Side-chain swaps in a nanobody against a deazaflavin-dependent oxidoreductase

The starting design is a nanobody that sits across the strands and neighbouring loops of a nitroreductase family deazaflavin-dependent oxidoreductase from a Chloroflexota bacterium. All structures and binding outcomes here come from computation, and none has been measured.

Target sequence: MALPTAAYRLIGRLSTSRFDRRLHPLLYRLTGGRGIVGRVLGCEMVLLTTTGRASGKSRSVTLFAFPVDGGSVPGSWAVIGSRGGSKIIPGWYRNLVASPRATVQHRDRSFAARAREVSGEEYEGIFERAAHAYPGYRLYRAESPVHVPIVVLEPVGQSSVP

Starting nanobody: QVQLQESGGGLVQAGGSLRLSCAASRSISIFAFLNWYRQPPGMQRELVATIYSDGGTYYADSVKGRFTISRDRARNTVYLQMNSLKPEDTGVYYCNAERYDGSGGKEYDYWGQGTQVTVSS

A model of the two together, with the target as the first chain:
């Protein structure tokens, strides 16, 4: 879905609001990622839970996530630290650098994951697939004063079902 | 509930070695992450090492090459072998285990009480 540049800027700004950052993860968790909280603008969403490096407490965020097949652990997802075009390095990324482990919820299933930052050809391949699905990433990266990281979340063999 | 008990801390001279143990009251196979943290005097707690459920490991840059995390599932115990110790390694070392319940996003996070490691120059 291609939108005007101004729409991608607005979406980027809305995705960084404190209210949206708190509400979306709660709704995602409560609904099991069903409905409009689990797929936004045609992109799959995950609930990523990381450990705060200063606090040691869990922190959760909802992110666009892109499947990563071939050359990675099956069931892996890529997430992108563009922060909707803002200059701020995302807290979840800083958390993963300090502690490369996370819990990922995709829809009604969750798994423990190892975080792996990607570079080179792997980075570009994932970025191009993500930007094809959500063209706003091209805008955010072009305007970012810092490198936009991509992290692959690889399952470590845990998938809990009640 | 799961209880974690650290042991093996003590006073050691720089260049020496210690092996920390963390005994769990339940099977350690249920945890996605088994971690060692340390808290240096007057500083924030920091991650030292992780062993993932699939056996992969992670080490902080400050300890890489000197420390080794391992586990013994039969004894429900996690180890931290610490070699070539430096005064900067001084602190309270904590064992930490994480499990998640995928329904509803529950997280289980268990901590030991800590064991003191002091490295003298």
């Amino acid at each position: 879905m291609a939108l005007p540049t101004a729409a991608y800027r607005l979406i980027g700004r809305l995705s960084t609001s404190r209210f949206d950052r708190r509400l979306h993860p709660l709704l995602y968790r409560l609904t099991g990622g069903r409905g409009i909280v689990g797929r936004v603008l045609g992109c799959e969403m995950v609930l990523l839970t990381t450990t705060g490096r200063a606090s040691g407490k869990s922190r959760s965020v909802t992110l666009f996530a892109f499947p990563v097949d071939g050359g990675s652990v099956p069931g892996s997802w890529a997430v992108i630290g563009s922060r909707g075009g803002s200059k701020i390095i995302p807290g979840w990324y800083r958390n993963l650098v300090a502690s490369p482990r996370a819990t990922v919820q995709h829809r009604d299933r969750s798994f423990a994951a190892r975080a792996r930052e990607v570079s080179g050809e792997e980075y570009e391949g994932i970025f191009e697939r993500a930007a094809h699905a959500y063209p706003g990433y091209r805008l955010y990266r072009a305007e970012s004063p810092v490198h936009v990281p991509i992290v692959v979340l690889e399952p470590v063999g845990q998938s809990s079902v009640p | 509930q799961v209880q974690l008990q650290e042991s093996g801390g003590g006073l050691v001279q720089a260049g020496g070695s210690l092996r920390l143990s963390c005994a769990a009251s339940r099977s350690i196979s249920i945890f996605a992450f088994l971690n060692w943290y340390r808290q240096p005097p007057g500083m924030q707690r920091e991650l030292v090492a992780t062993i993932y459920s699939d056996g992969g490991t992670y080490y902080a840059d400050s300890v890489k090459g000197r420390f080794t995390i391992s586990r013994d599932r039969a004894r429900n115990t996690v180890y931290l072998q610490m070699n070539s110790l430096k005064p900067e390694d001084t602190g309270v070392y904590y064992c930490n285990a994480e499990r998640y319940d995928g329904s509803g996003g529950k997280e289980y996070d268990y901590w030991g009480q800590g064991t003191q490691v002091t490295v003298s120059s």

Numbering runs sequentially along each chain, not by an antibody scheme. The target's Arg101 is surrounded by the binder's Phe33 in CDR1, Tyr37 in the framework, Tyr52 in CDR2 and Glu98 in CDR3. CDR2 also reaches the target's Pro100, Arg114 and Val156, while the binder's Tyr100 lies over the strands at the target's Thr103, Ser110 and Phe111. Every swap is in the binder, and each variant is compared with its parent, the best design so far.

The first variant combines F33L, E98D and S103I, and ranks far lower, with no reliable pose. In the parent, binder Phe33 covers the target's Arg101, Ala102, Ala112 and Ala113, Glu98 forms a salt bridge with Arg101, and Ser103 in CDR3 makes no lasting contact. Leucine offers less flat surface and aspartate less reach, so both could loosen the hold on Arg101, though the swaps cannot be judged separately.

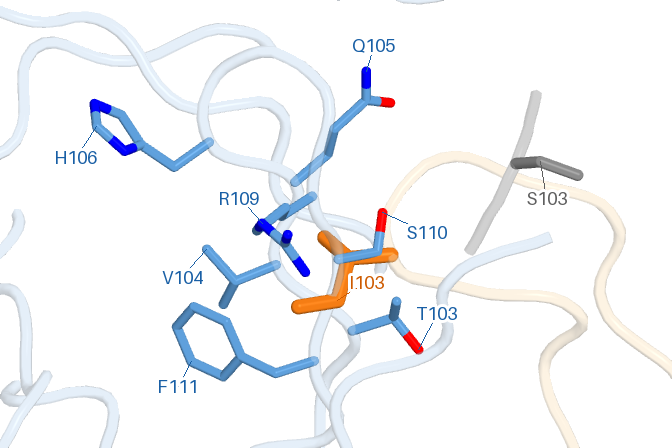
S103I overlaid on the parent's pose near target Thr103, Arg109 and Ser110, with the old side chain gray, the new one orange and target residues blue. In every panel, a dashed line is a polar contact in that particular model; the description keeps to bonds found in a majority of the models.

With F33Y, Y100R and S103D, computed binding goes down sharply and the model finds no convincing placement. Binder position 33 gains a hydroxyl beside small, nonpolar target alanines, and position 100 trades its ring for a flexible positive charge. Either could disturb packing, and the new charge at 103 may also matter.

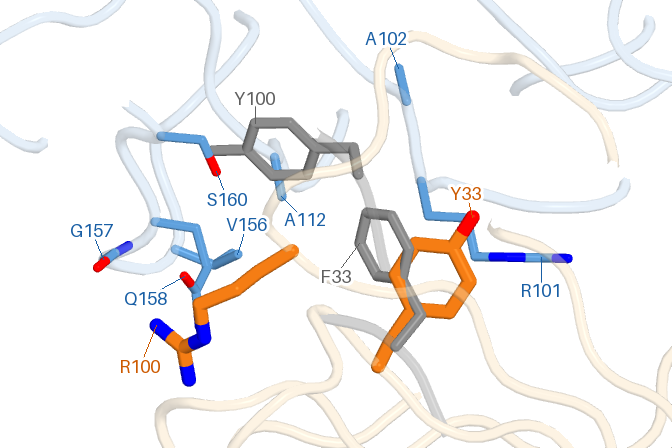
Y100R and F33Y overlaid on the parent's pose, with target Arg101, Ala102, Ala112 and Gln158.

Y52Q, alone in CDR2, is predicted to bind far worse. The parent's Tyr52 hydrogen-bonds to the backbone of the target's Pro100 and rests against Arg101, Arg114 and Val156, whereas the variant has no dependable pose. Glutamine can still form hydrogen bonds, which suggests that the broad aromatic face is what it fails to replace.

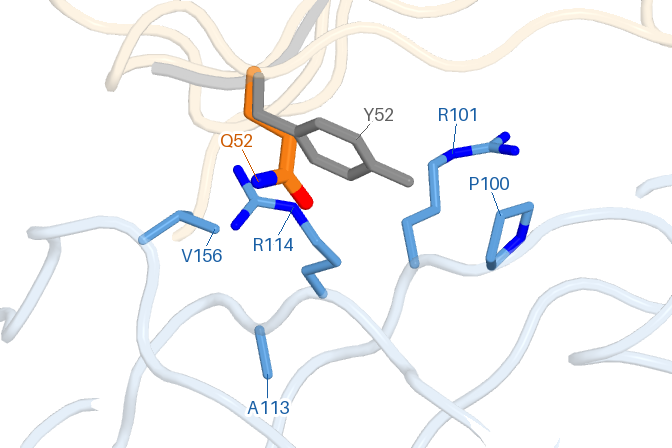
Y52Q overlaid on the parent's pose, among target Pro100, Arg101, Arg114 and Val156.

The combination of Y52F, G104N and E107P ranks about level, so the parent stays. Binder Phe52 loses the hydrogen bond but still lies against the target's Pro100, Arg101, Arg114 and Val156, and binder Tyr58 gains a bond to the backbone of target Ala98. In CDR3, Asn104 has no stable contact and Pro107 gives up glutamate's hydrogen bond to target Ser58. The ring at 52 seems to matter more than its hydroxyl, although other changes could mask a cost.

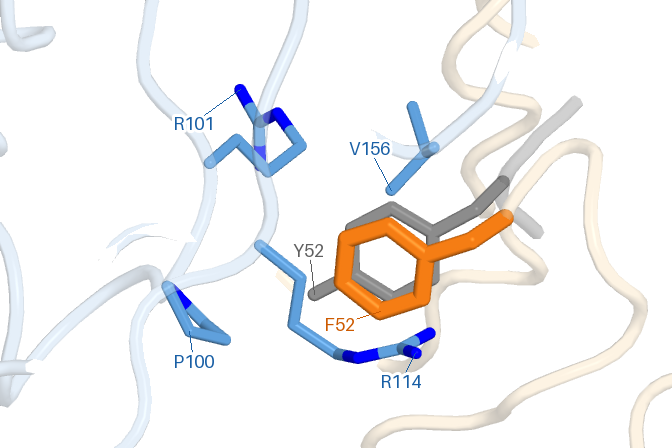
Y52F beside target Pro100, Arg101, Arg114 and Val156.

Predicted affinity falls steeply for Y58V, G102Q and E107Q, and no pose can be trusted. Valine probably cannot reach the target's Pro100 as Tyr58 does from CDR2. In CDR3, glutamine adds bulk where Gly102 skims the target's Ser110 and Ser160, and the residue bonded to target Ser58 loses its charge. Any of these could be responsible.

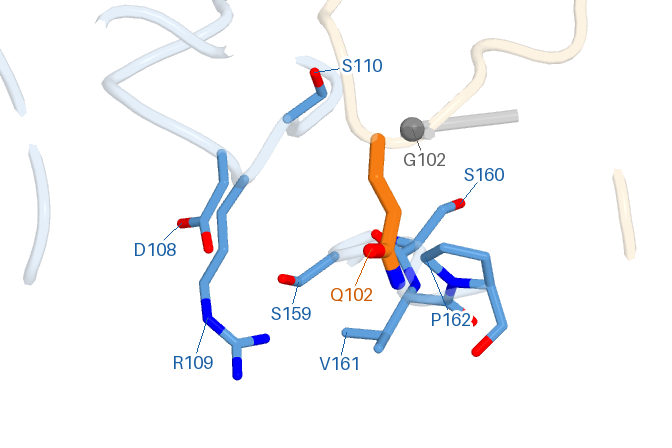
G102Q overlaid on the parent's pose, near target Arg109, Ser110 and Ser160.

Y52H, Y58K and G105Q together underperform badly in silico, leaving the placement uncertain. Both binder tyrosines that touch the target's Pro100 are gone, one replaced by a smaller, more polar ring and the other by a positive charge, a doubtful choice for an arginine-bearing site. The parent's Gly105, in CDR3, has no regular target contact to lose.

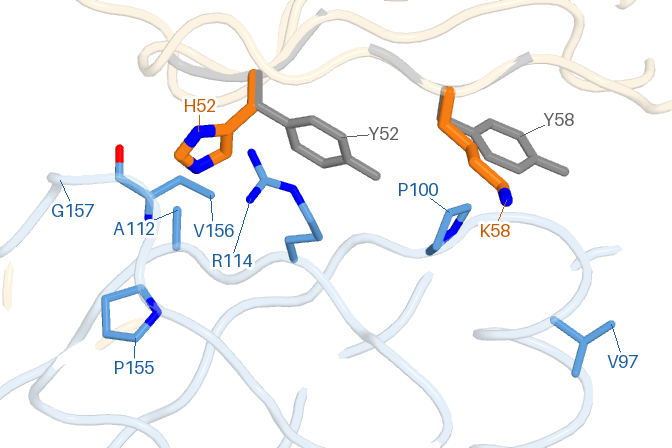
Y52H and Y58K overlaid on the parent's pose, with target Val97, Pro100, Arg114 and Val156.

The single swap Y100S ranks far lower. The parent's Tyr100 spreads across the target's Thr103, Ser110, Phe111 and Gln158 and hydrogen-bonds to the Ser110 backbone. Serine keeps a hydroxyl but is too short to cover that patch, which probably explains why the variant has no well-defined pose.

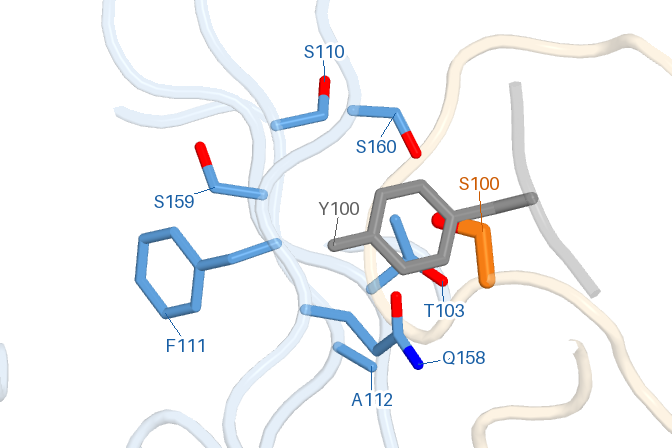
Y100S overlaid on the parent's pose, facing target Thr103, Ser110, Phe111 and Gln158.

For S29D, S53A and Y100F, computed binding goes up, and this variant becomes the parent. Binder position 29, in CDR1, has no persistent contact before or after. Ala53 in CDR2 loses serine's hydrogen bond to the backbone of target Val156, and Phe100 loses the bond to target Ser110, keeping clear contact only with Thr103 in this model. Those hydrogen bonds appear dispensable, but the contacts do not explain the gain, and no one swap can take the credit.

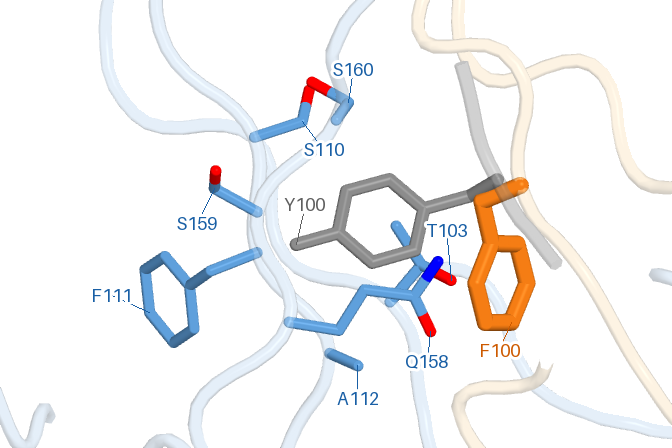
Y100F with target Thr103, Ser110, Phe111, Ala112 and Gln158.

G104A is predicted to bind better and is carried forward. The binder's Gly104 only brushes the target's Arg29, and alanine makes no consistent contact, so the interface offers no explanation. Alanine allows fewer backbone shapes than glycine and may steady CDR3.

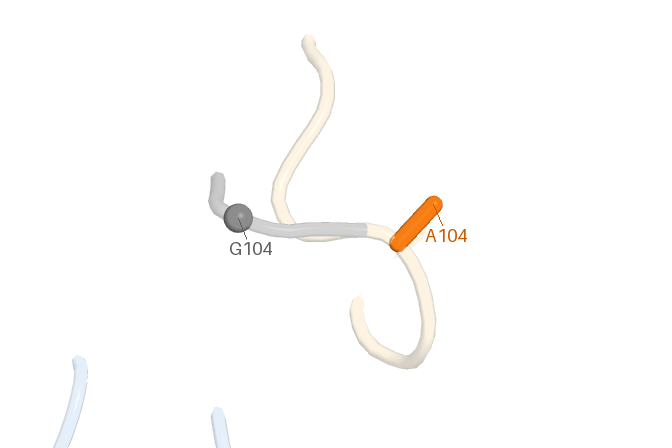
G104A, with the old binder overlaid on the new pose and no target residue near enough to draw.

S103N leaves predicted affinity essentially unchanged and is not kept. Neither serine nor asparagine at this CDR3 position engages the target steadily, so exchanging one small polar group for another probably has little to affect.

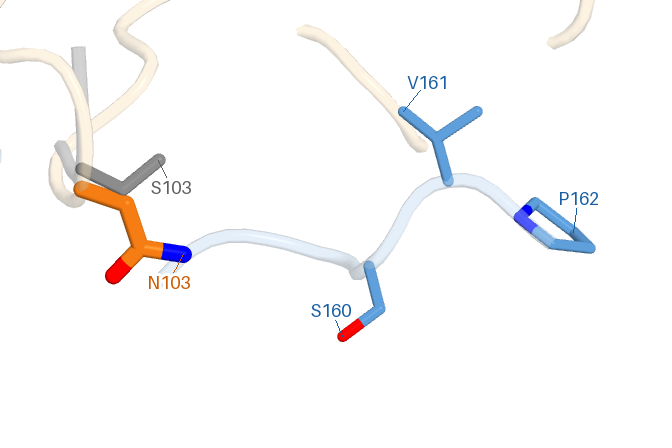
S103N near target Ser160, Val161 and Pro162.

Next, E107L outperforms the parent in silico and replaces it. In that parent, binder Glu107 hydrogen-bonds to the target's Ser58 and Thr103 and also leans on Thr103. Leucine keeps only the packing, while binder Glu98 loses its packing against target Arg101 but retains the salt bridge. A nonpolar side chain may suit the threonine's methyl group, and it avoids the cost of stripping water from a carboxylate.

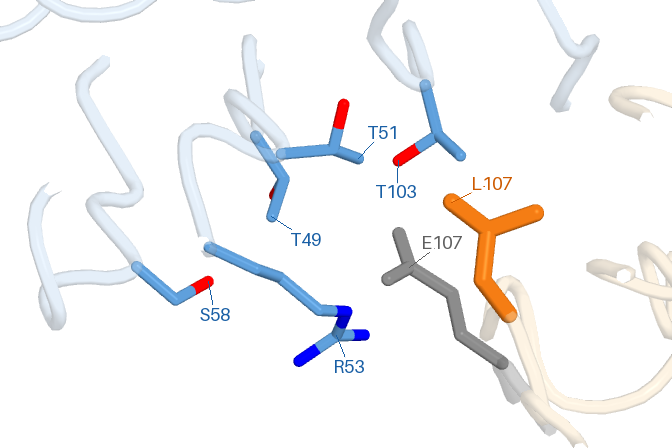
E107L among target Thr51, Arg53, Ser58 and Thr103.

A variant carrying F33L, D54E and Y58G ranks far lower and has no credible pose. It removes the binder's rings from the target's Arg101, Ala112 and Ala113 and from Pro100, and lengthens the CDR2 acid that pairs with target Arg114. F33L has now appeared in two large losses, but never alone, so the case against it remains circumstantial.

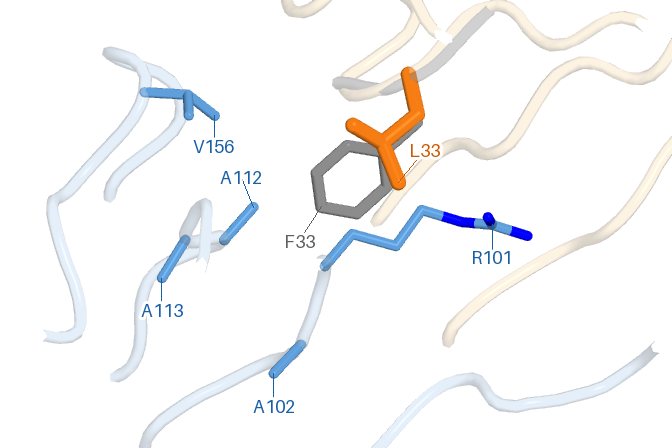
F33L overlaid on the parent's pose, with target Arg101, Ala102, Ala112 and Ala113.

With E98H alone, predicted affinity falls. The binder's Glu98 forms a salt bridge with the target's Arg101, whereas histidine only grazes it. A mostly neutral ring cannot balance arginine's charge, so the lost ion pair is the likely cause.

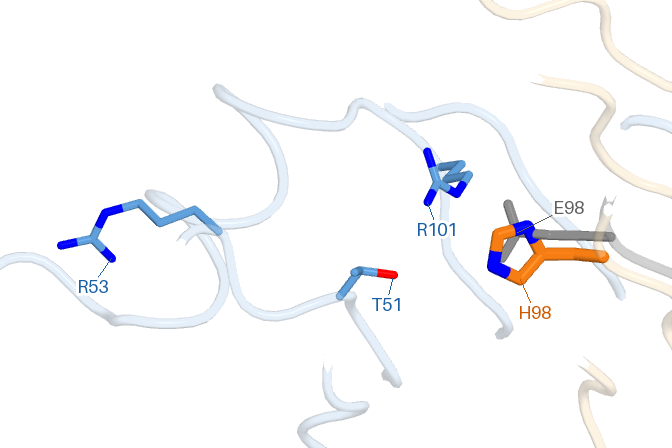
E98H with target Thr51, Arg53 and Arg101.

F100R is predicted to bind much worse. In the current parent, Phe100 covers the target's Thr103, Ser110, Phe111, Ala112 and Gln158, but arginine keeps only Thr103. Binder Leu107 also loses contact with that threonine, and Glu98 regaining its packing against target Arg101 does not compensate. This uncharged patch apparently favors a flat ring over a long, charged chain.

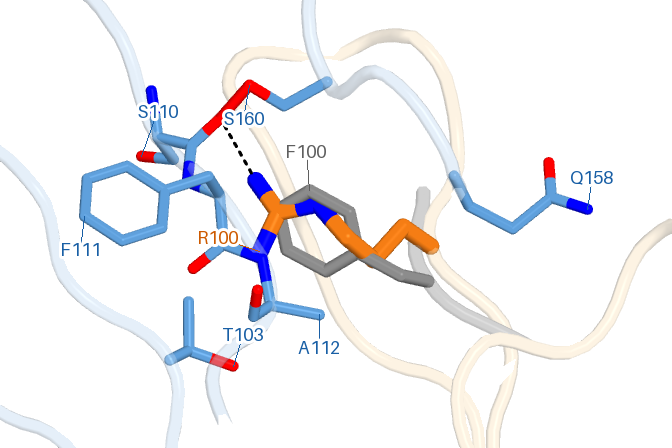
F100R facing target Thr103, Ser110, Phe111, Ala112 and Gln158.

D29E, I30W and F31R, all in CDR1, send computed binding far down, with no settled pose. Each original residue makes only glancing contact with the target's Gln158, so lost contacts hardly account for the drop. The new side chains may crowd that target loop or reshape CDR1, which also carries Phe33.

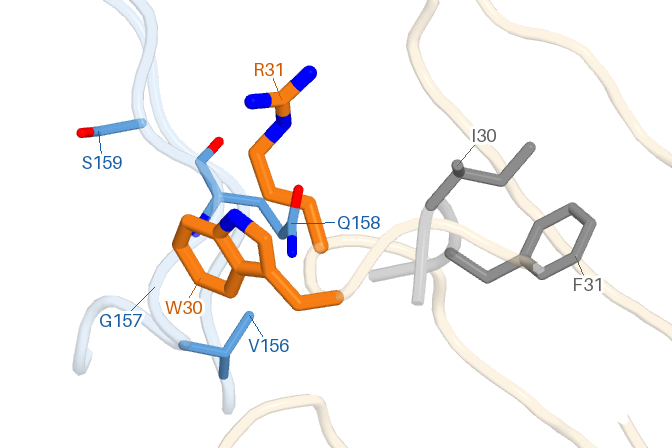
F31R and I30W overlaid on the parent's pose, near target Val156, Gly157, Gln158 and Ser159.

Y52F, A53S and G102N together underperform the parent in silico. Binder Phe52 again keeps its packing without the bond to target Pro100, and Asn102 barely reaches the target. Binder Ser53 and Tyr58 gain hydrogen bonds to the backbone of target Gly157 and Ala98 respectively, and binder Asn35 and Thr50 meet target Arg101, but Asp54 loses its packing against target Val156. CDR2 seems to sit differently, and the added contacts bring no net benefit. Since an earlier variant with Y52F ranked level, that swap cannot be singled out.

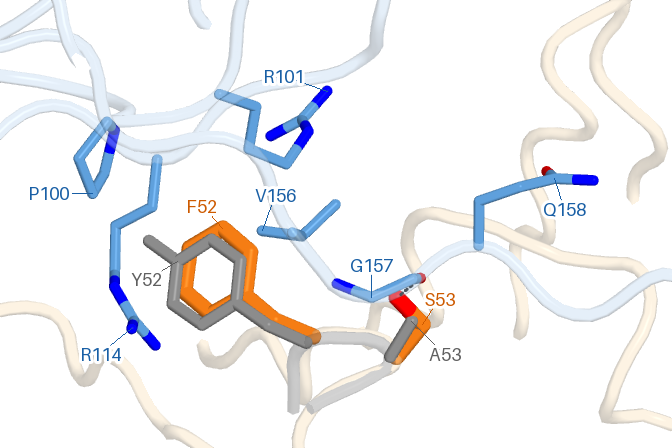
Y52F and A53S with target Pro100, Arg101, Arg114, Val156 and Gly157.

The reversal F100Y ranks lower. Tyrosine covers the same target residues as phenylalanine and adds hydrogen bonds to Ser110 and the Phe111 backbone, while binder Asp54 gains a backbone bond with target Val156. The new bonds may not repay the cost of taking the hydroxyl out of water. This isolated comparison supports phenylalanine at 100, at least in this parent.

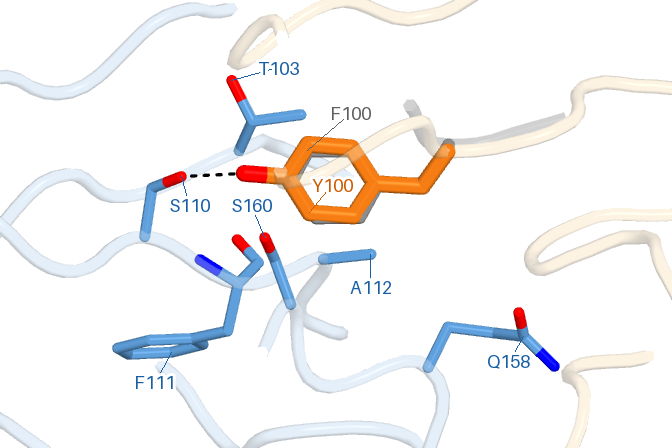
F100Y against target Thr103, Ser110, Phe111, Ala112 and Gln158.

The best design overall carries S29D, S53A, Y100F, G104A and E107L. It ranks far higher than the start and has a confidently predicted interface.

Final nanobody: QVQLQESGGGLVQAGGSLRLSCAASRSIDIFAFLNWYRQPPGMQRELVATIYADGGTYYADSVKGRFTISRDRARNTVYLQMNSLKPEDTGVYYCNAERFDGSAGKLYDYWGQGTQVTVSS

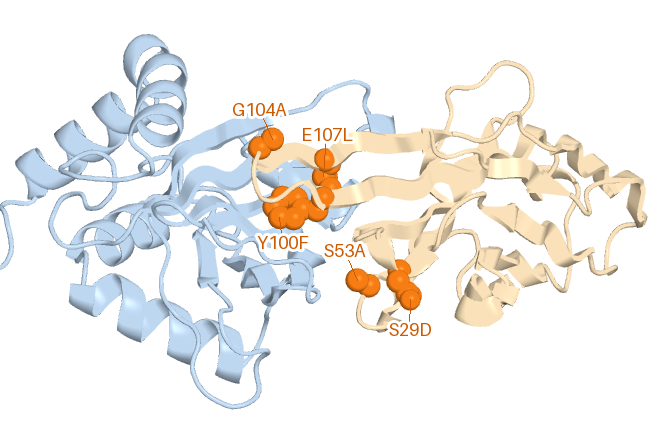
The whole final complex, with the target pale blue, the binder pale orange and side chains that differ from the start as orange spheres.

For this target, the predictions favor aromatic packing supported by acids that meet its arginines. The clearest needs are a large ring at binder position 52 against target Pro100, Arg114 and Val156, glutamate at 98 paired with target Arg101, and phenylalanine at 100 over the strands from target Thr103 to Ala112. Leucine at 107, against target Thr103, and alanine at 104 are each favored on their own.

Binder Phe33 over target Arg101, Asp54 paired with target Arg114, and Tyr58 on target Pro100 also look worth keeping, though they were changed only alongside other swaps. The framework's Tyr37, bonded to target Arg101, and Leu47, against target Ser99, were never varied.

The predictions argue against glutamine at binder position 52, histidine at 98, and serine or arginine at 100, and more tentatively against extra bulk at 29 to 31. They also caution against adding hydrogen bonds for their own sake, since at both 100 and 107 the nonpolar side chain is predicted to bind better than the polar one that forms them.